Engineer: A proline sits in a helix at the centre of this site, on a DUF5615 domain-containing protein from Phycisphaerae.

The target sequence: MKVLLDENLPHDLRRLIVGRDCFTVAYMKWNGLTNGKLLATAADAGFDVMLTLDAGIEFQHDVRQLPLSVMIVRARTSDMDDLAPLVPAILQHLAKLEPRSVVKVS

The starting minibinder: QAFLAAGSPAARKRRNRERLVEGLEILFSVYPDEPDQQEVMAIFYFIFEVGGAEIISLSEERLARREGYSEEFVEKLREVLAEARRRLAQ

Co-folded model of the target and the binder:
């Protein structure tokens, strides 16, 4: 499973996405792409899911037409103090991830 | 002191504790059988750093009551708990 971390997630979160090939948008050099272009580009590169803090992505796209799955992490901030408590739930949902679906973790 | 409201620092800390307890339950229910215990222990480390003494105590209690954990999981988690206790005492 290949996991992409959106720009609004801290790089340190990558180390906690254990058991998966996890990459950041910055590492892929995809900074500044619009959400639609980012999703299409990530799907073409073989990514299965993008994690993001941007809840608006669900309302900006036809979820029936998503090129890969999107996990919306409902943390208050991008601080690891707010994200680390959610990591167990993130991993649990990744283990049962449906293709091209939207998953919300809170 | 400012009044506490939804989204205040104190309200955020309370919400994070609730999430930490839920996350801890997931970790103990799902990940004792994970083949790479070192990677799982990194998650426990972060949970204990954020959660402090209360989360550490809950974890010690859970570990003491649950049968069926692998020897490796128990040993590794005891090491992580001991380290978390040492850091808390600083």
């Amino acid at each position: 499973m290949k996991v992409l971390l959106d720009e609004n997630l801290p790089h340190d979160l990558r180390r906690l996405i254990v058991g998966r090939d996890c990459f950041t948008v910055a590492y892929m050099k995809w900074n500044g792409l619009t959400n639609g272009k980012l999703l299409a580009t990530a799907a073409d590169a073989g990514f299965d899911v993008m994690l993001t803090l941007d809840a608006g992505i669900e309302f900006q796209h036809d979820v029936r037409q998503l090129p890969l799955s999107v996990m919306i992490v409902r943390a208050r901030t991008s601080d690891m103090d707010d994200l680390a408590p959610l990591v167990p739930a993130i991993l649990q949902h990744l283990a049962k991830l449906e293709p091209r679906s939207v998953v919300k973790v809170s | 002191q400012a009044f506490l409201a939804a989204g205040s620092p104190a309200a955020r800390k309370r919400r994070n504790r609730e999430r930490l307890v839920e996350g801890l339950e997931i970790l103990f229910s799902v990940y004792p059988d994970e083949p790479d215990q070192q990677e799982v222990m990194a998650i426990f480390y972060f949970i204990f750093e954020v959660g402090g003494a209360e989360i550490i105590s809950l974890s010690e209690e859970r570990l003491a009551r649950r049968e069926g954990y692998s020897e490796e999981f128990v040993e590794k988690l005891r090491e992580v708990l001991a380290e978390a206790r040492r850091r808390l005492a600083q």

What lies around that proline?

Analyst: The target's Pro88 lies among nonpolar side chains, including Val18 and Val87, with acidic Asp81 and Asp82 to one side. Two binder helices cover this surface. All structures and outcomes here are computed predictions, untested by experiment.

Engineer: The first round is E39L. In the binder's second helix, Glu39 touches the target's Val18 and hydrogen-bonds to its Gly19 backbone. True or false: this mutation favors binding.

Analyst: False; it is predicted to disfavor binding, and no reliable pose emerges. Leucine cannot make that hydrogen bond, which may be the cost.

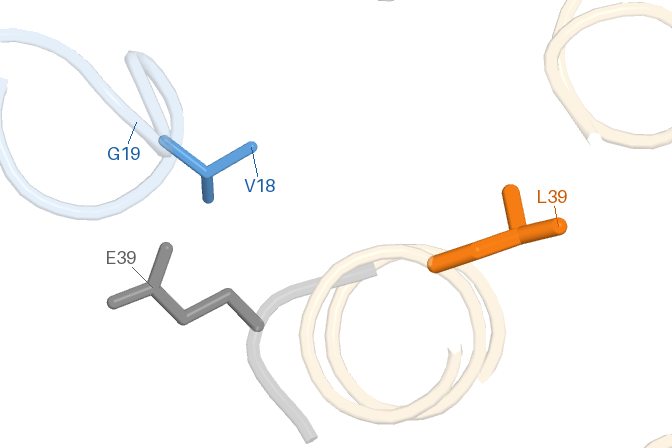
E39L overlaid on the earlier pose near Val18 and Gly19, with the old side chain gray, the new orange and target residues blue. In every panel, a dashed line is a polar contact in that particular model; the text counts only contacts that most of the models share.

Engineer: E39W+A42K+I43M changes that glutamate and two helix neighbors: Ala42, which grazes the target's Leu16, and Ile43, which rests on its Val18, Val87 and Pro88. Pick the word: stronger or weaker?

Analyst: Weaker, as modelled, with uncertain placement. Losing the hydrogen bond or putting charge beside a nonpolar patch could contribute, but the effects are inseparable.

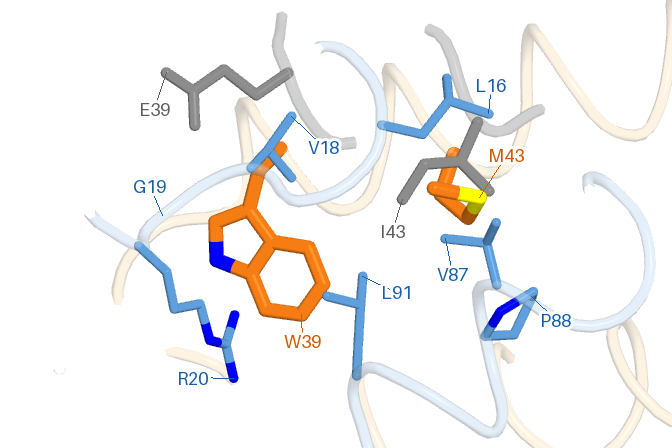
I43M and E39W near the target's Leu16, Val18, Gly19, Val87 and Pro88.

Engineer: In the binder's first helix, Tyr31 contacts the target's Leu91 and hydrogen-bonds to its Gln92 backbone. Predict the consequence of Y31F.

Analyst: Probably no change in engagement, by the prediction. Phenylalanine lies against the target's Pro88 and Leu91, so the hydroxyl seems dispensable. The parent sequence, our best so far, stays.

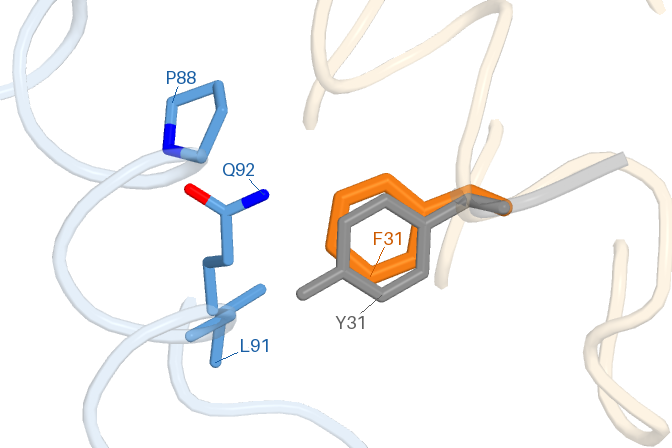
Y31F with the target's Pro88, Leu91 and Gln92.

Engineer: The binder's first-helix Arg12 presses against the target's Arg76, a like charge. Does R12K improve or worsen binding?

Analyst: Neither; it looks neutral in the model and is not kept. Lysine only brushes the target's Asp79 and Asp82, so lost packing may offset reduced repulsion.

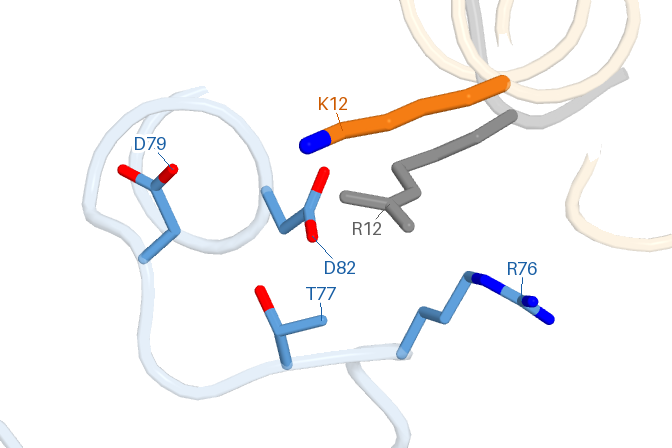
R12K with the target's Arg76, Asp79 and Asp82.

Engineer: Leu27, in the same binder helix, sits on the target's Pro88. Is L27D a stronger or weaker binder than the parent sequence?

Analyst: Weaker, by prediction, with no dependable pose. A short, charged side chain is probably a poor cover for proline's nonpolar ring.

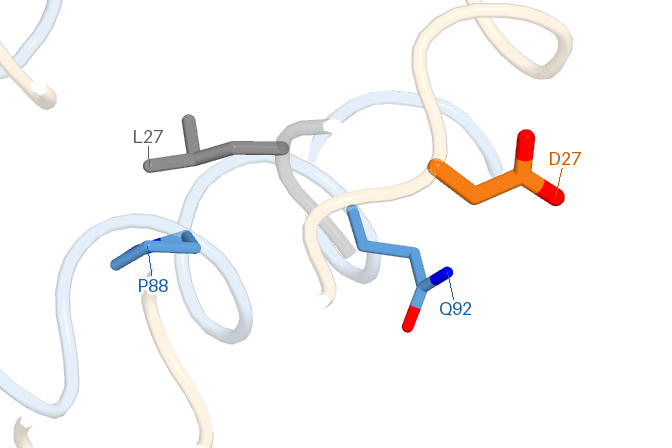
L27D overlaid on the earlier pose near the target's Pro88 and Gln92.

Engineer: True or false: L27W, replacing that same leucine over the target's Pro88, favors binding.

Analyst: False; computed binding weakens and the pose is again uncertain. Together with aspartate, this suggests the position needs both nonpolar character and moderate size.

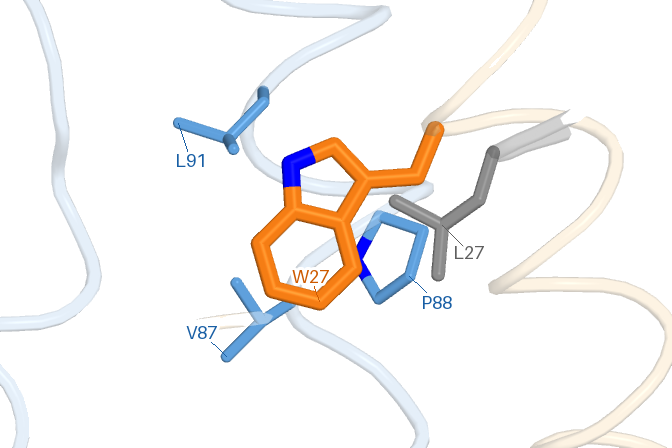
L27W overlaid on the earlier pose near the target's Val87, Pro88 and Leu91.

Engineer: I43F changes the binder isoleucine resting on the target's Val18, Val87 and Pro88. Stronger or weaker?

Analyst: Weaker in the prediction, without a convincing pose. A rigid ring may not fit where the branched side chain does.

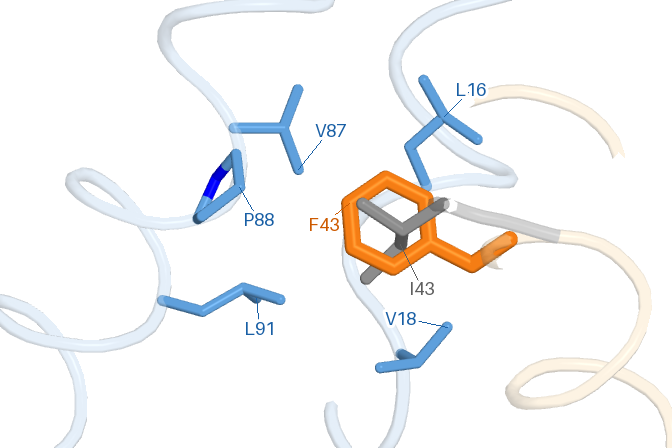
I43F with the target's Leu16, Val18, Val87, Pro88 and Leu91.

Engineer: The binder's Asn16, in its first helix, hydrogen-bonds to the target's Asp82. What does N16R do to engagement?

Analyst: Stronger engagement is expected, and N16R joins the parent sequence. Arginine only lightly contacts the target's Asp81 and Asp82 here, but its positive charge plausibly complements them.

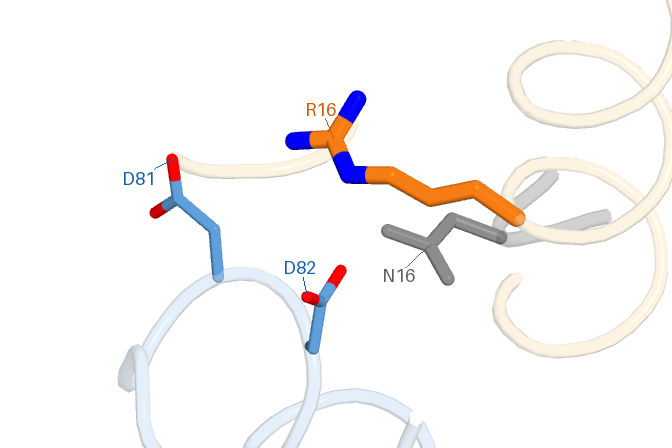
N16R with the target's Asp81 and Asp82.

Engineer: R16V+I26S+V50L replaces that arginine, plus first-helix Ile26, which covers the target's Pro88, Ala89 and Gln92, and second-helix Val50, which touches its Asp81. Does this improve or worsen binding?

Analyst: It worsens predicted binding greatly, leaving no trustworthy pose. Losing positive charge and nonpolar cover could both matter, though no single mutation can be blamed.

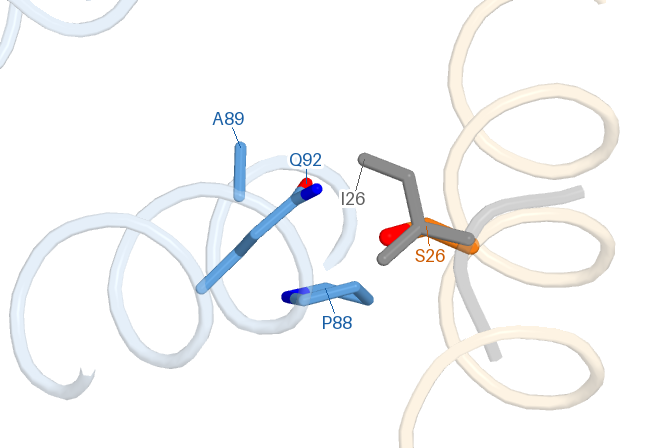
I26S with the target's Pro88, Ala89 and Gln92.

Engineer: The binder's Ala42 just reaches the target's Leu16. Is A42I stronger or weaker than the parent sequence?

Analyst: Stronger, as computed, so it is kept. Isoleucine nestles against the target's Leu16 and Val18, probably filling nonpolar space that alanine leaves open.

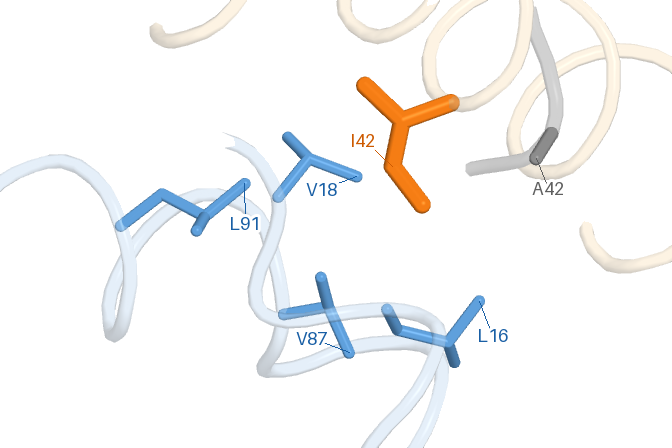
A42I with the target's Leu16, Val18, Val87 and Leu91.

Engineer: Next is R12Y+L20N+Y45F. The binder's Arg12 meets the target's Arg76, first-helix Leu20 its Pro85, and second-helix Tyr45 its Leu16. True or false: this favors binding.

Analyst: False; predicted binding falls sharply and placement is unreliable. Polar asparagine over a proline is one suspect, but this round does not isolate it.

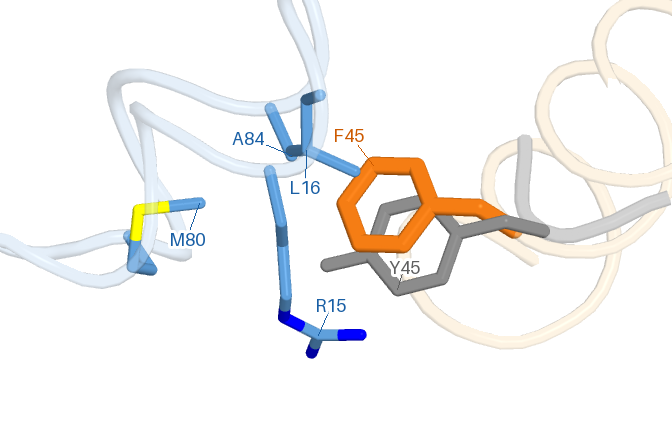
Y45F with the target's Arg15, Leu16, Met80 and Ala84.

Engineer: Consider R19K+V30T+P35S. From the binder's first helix, Arg19 leans on the target's Leu86 and Val30 skims its Gln92, while the binder's loop residue Pro35 has no lasting contact. Stronger or weaker?

Analyst: Stronger in the model, and all three carry forward. Lysine keeps the Leu86 contact and adds packing and a backbone hydrogen bond with the target's Ser106. Threonine still skims Gln92, and serine stays clear. Lysine is a plausible contributor, but the credit belongs to the set.

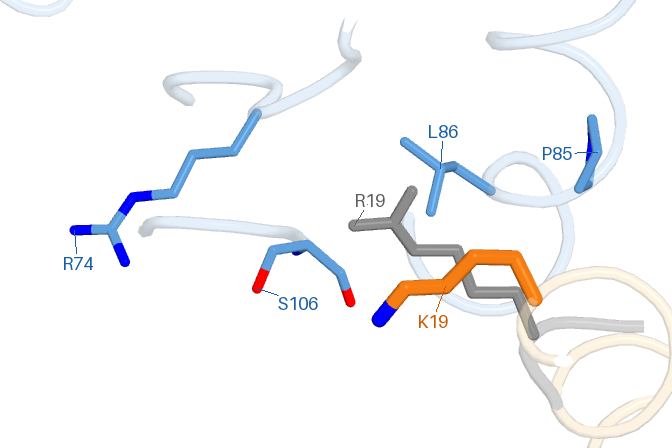
R19K with the target's Arg74, Pro85, Leu86 and Ser106.

Engineer: A6P+M41R+K76R alters a binder loop and its second and fourth helices, at residues without steady target contact. What is the consequence?

Analyst: Predicted engagement weakens. The replacements make no steady contact either, so the interface offers no explanation.

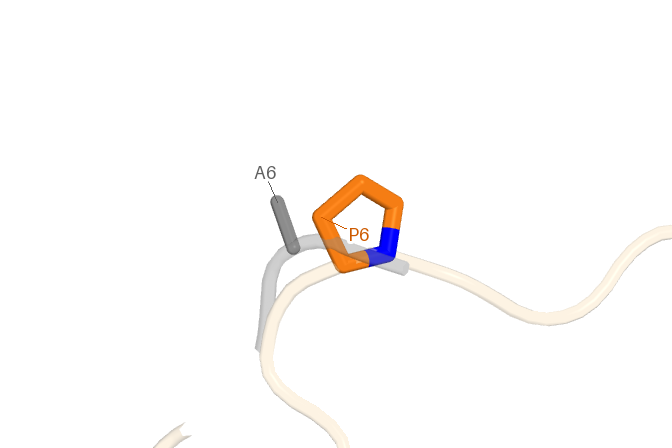
A6P, with no target residue close enough to draw.

Engineer: D36S+M41R+F48M changes a loop aspartate and two second-helix residues of the binder, none in lasting contact with the target. Does it improve or worsen binding?

Analyst: It worsens modelled binding considerably. The new residues stay off the target, and although the binder's Phe46 gains contact with the target's Ala84, that does not explain a loss.

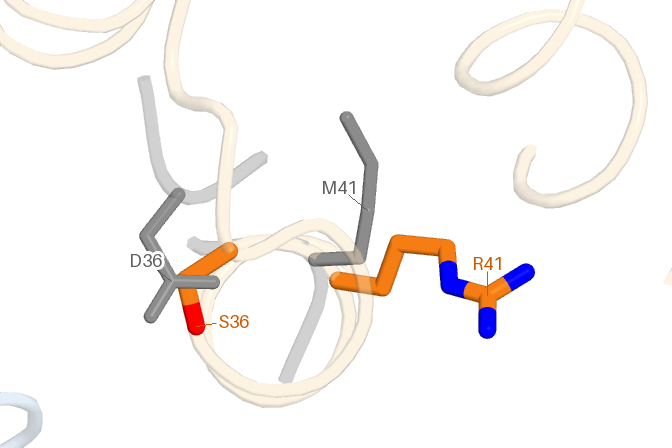
D36S and M41R, with no target residue close enough to draw.

Engineer: Is M41R alone, replacing that noncontacting binder methionine, stronger or weaker than the parent sequence?

Analyst: Weaker, by prediction, though arginine also stays off the target. It may disturb the binder's own packing. It could account for the loss with A6P+M41R+K76R, but probably only part of the larger one with D36S+M41R+F48M.

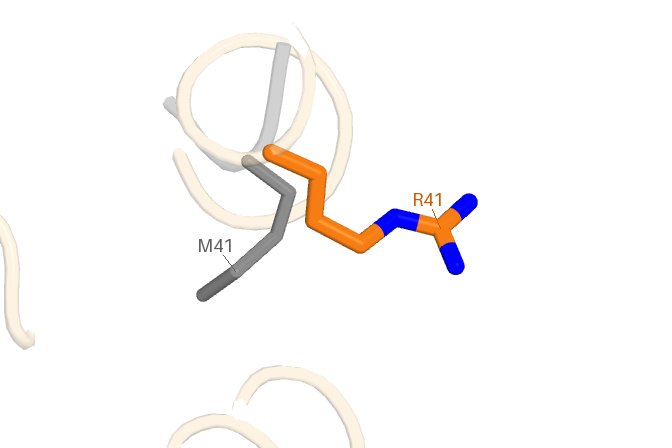
M41R, with no target residue close enough to draw.

Engineer: The binder's Val50 rests against the target's Asp81. True or false: V50I favors binding.

Analyst: True, as predicted, and it is kept. Isoleucine retains that contact, while the binder's Ile43 now also reaches the target's Leu16. The extra carbon may help the helix seat more snugly.

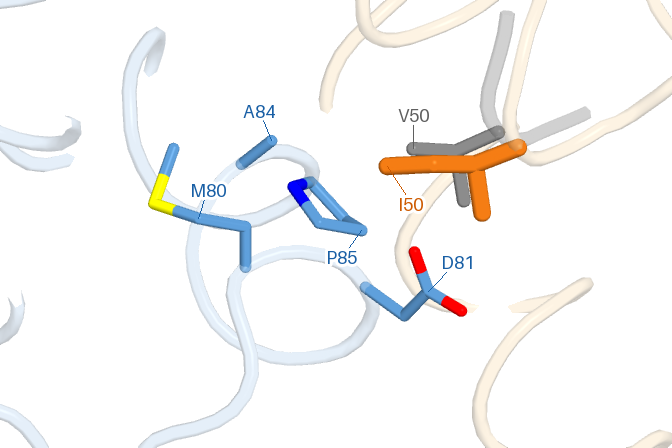
V50I with the target's Met80, Asp81, Ala84 and Pro85.

Engineer: Which design is best overall?

Analyst: The one carrying N16R+R19K+V30T+P35S+A42I+V50I. It is predicted to bind far better than the start, with a confidently modelled interface.

Its sequence: QAFLAAGSPAARKRRRREKLVEGLEILFSTYPDESDQQEVMIIFYFIFEIGGAEIISLSEERLARREGYSEEFVEKLREVLAEARRRLAQ

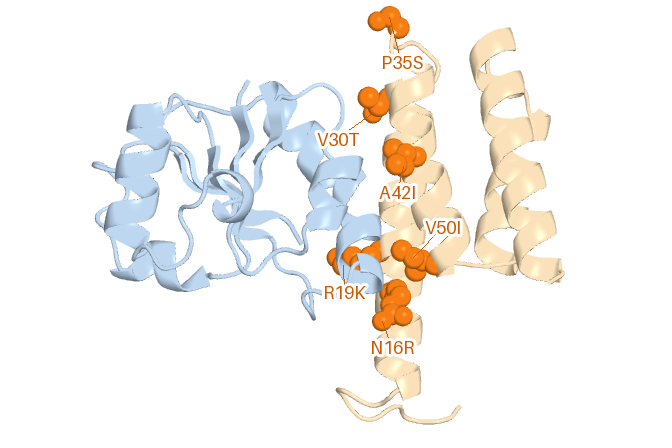
The final complex, with the target pale blue, the binder pale orange and side chains differing from the start as orange spheres.

Engineer: So what does this target want from a binder?

Analyst: The predictions favor aliphatic side chains over its prolines: the binder's Leu20 on Pro85, and Ile26, Leu27 and Ile43 on Pro88. The binder's Ile42, Ile43 and Phe46 cover the target's Leu16, and Ile50 meets its Asp81. Of these positions, only 27, 42, 43 and 50 are probed singly.

Among polar contacts, they favor the binder's Arg16, which in the final model forms salt bridges with the target's Asp81 and Asp82, and Glu39, hydrogen-bonded to the target's Gly19 backbone. Binder position 12 tolerates lysine, and 31 phenylalanine.

They disfavor large rings at binder positions 27 and 43, aspartate at 27, leucine at 39, and arginine at 41, even though that position lies off the interface.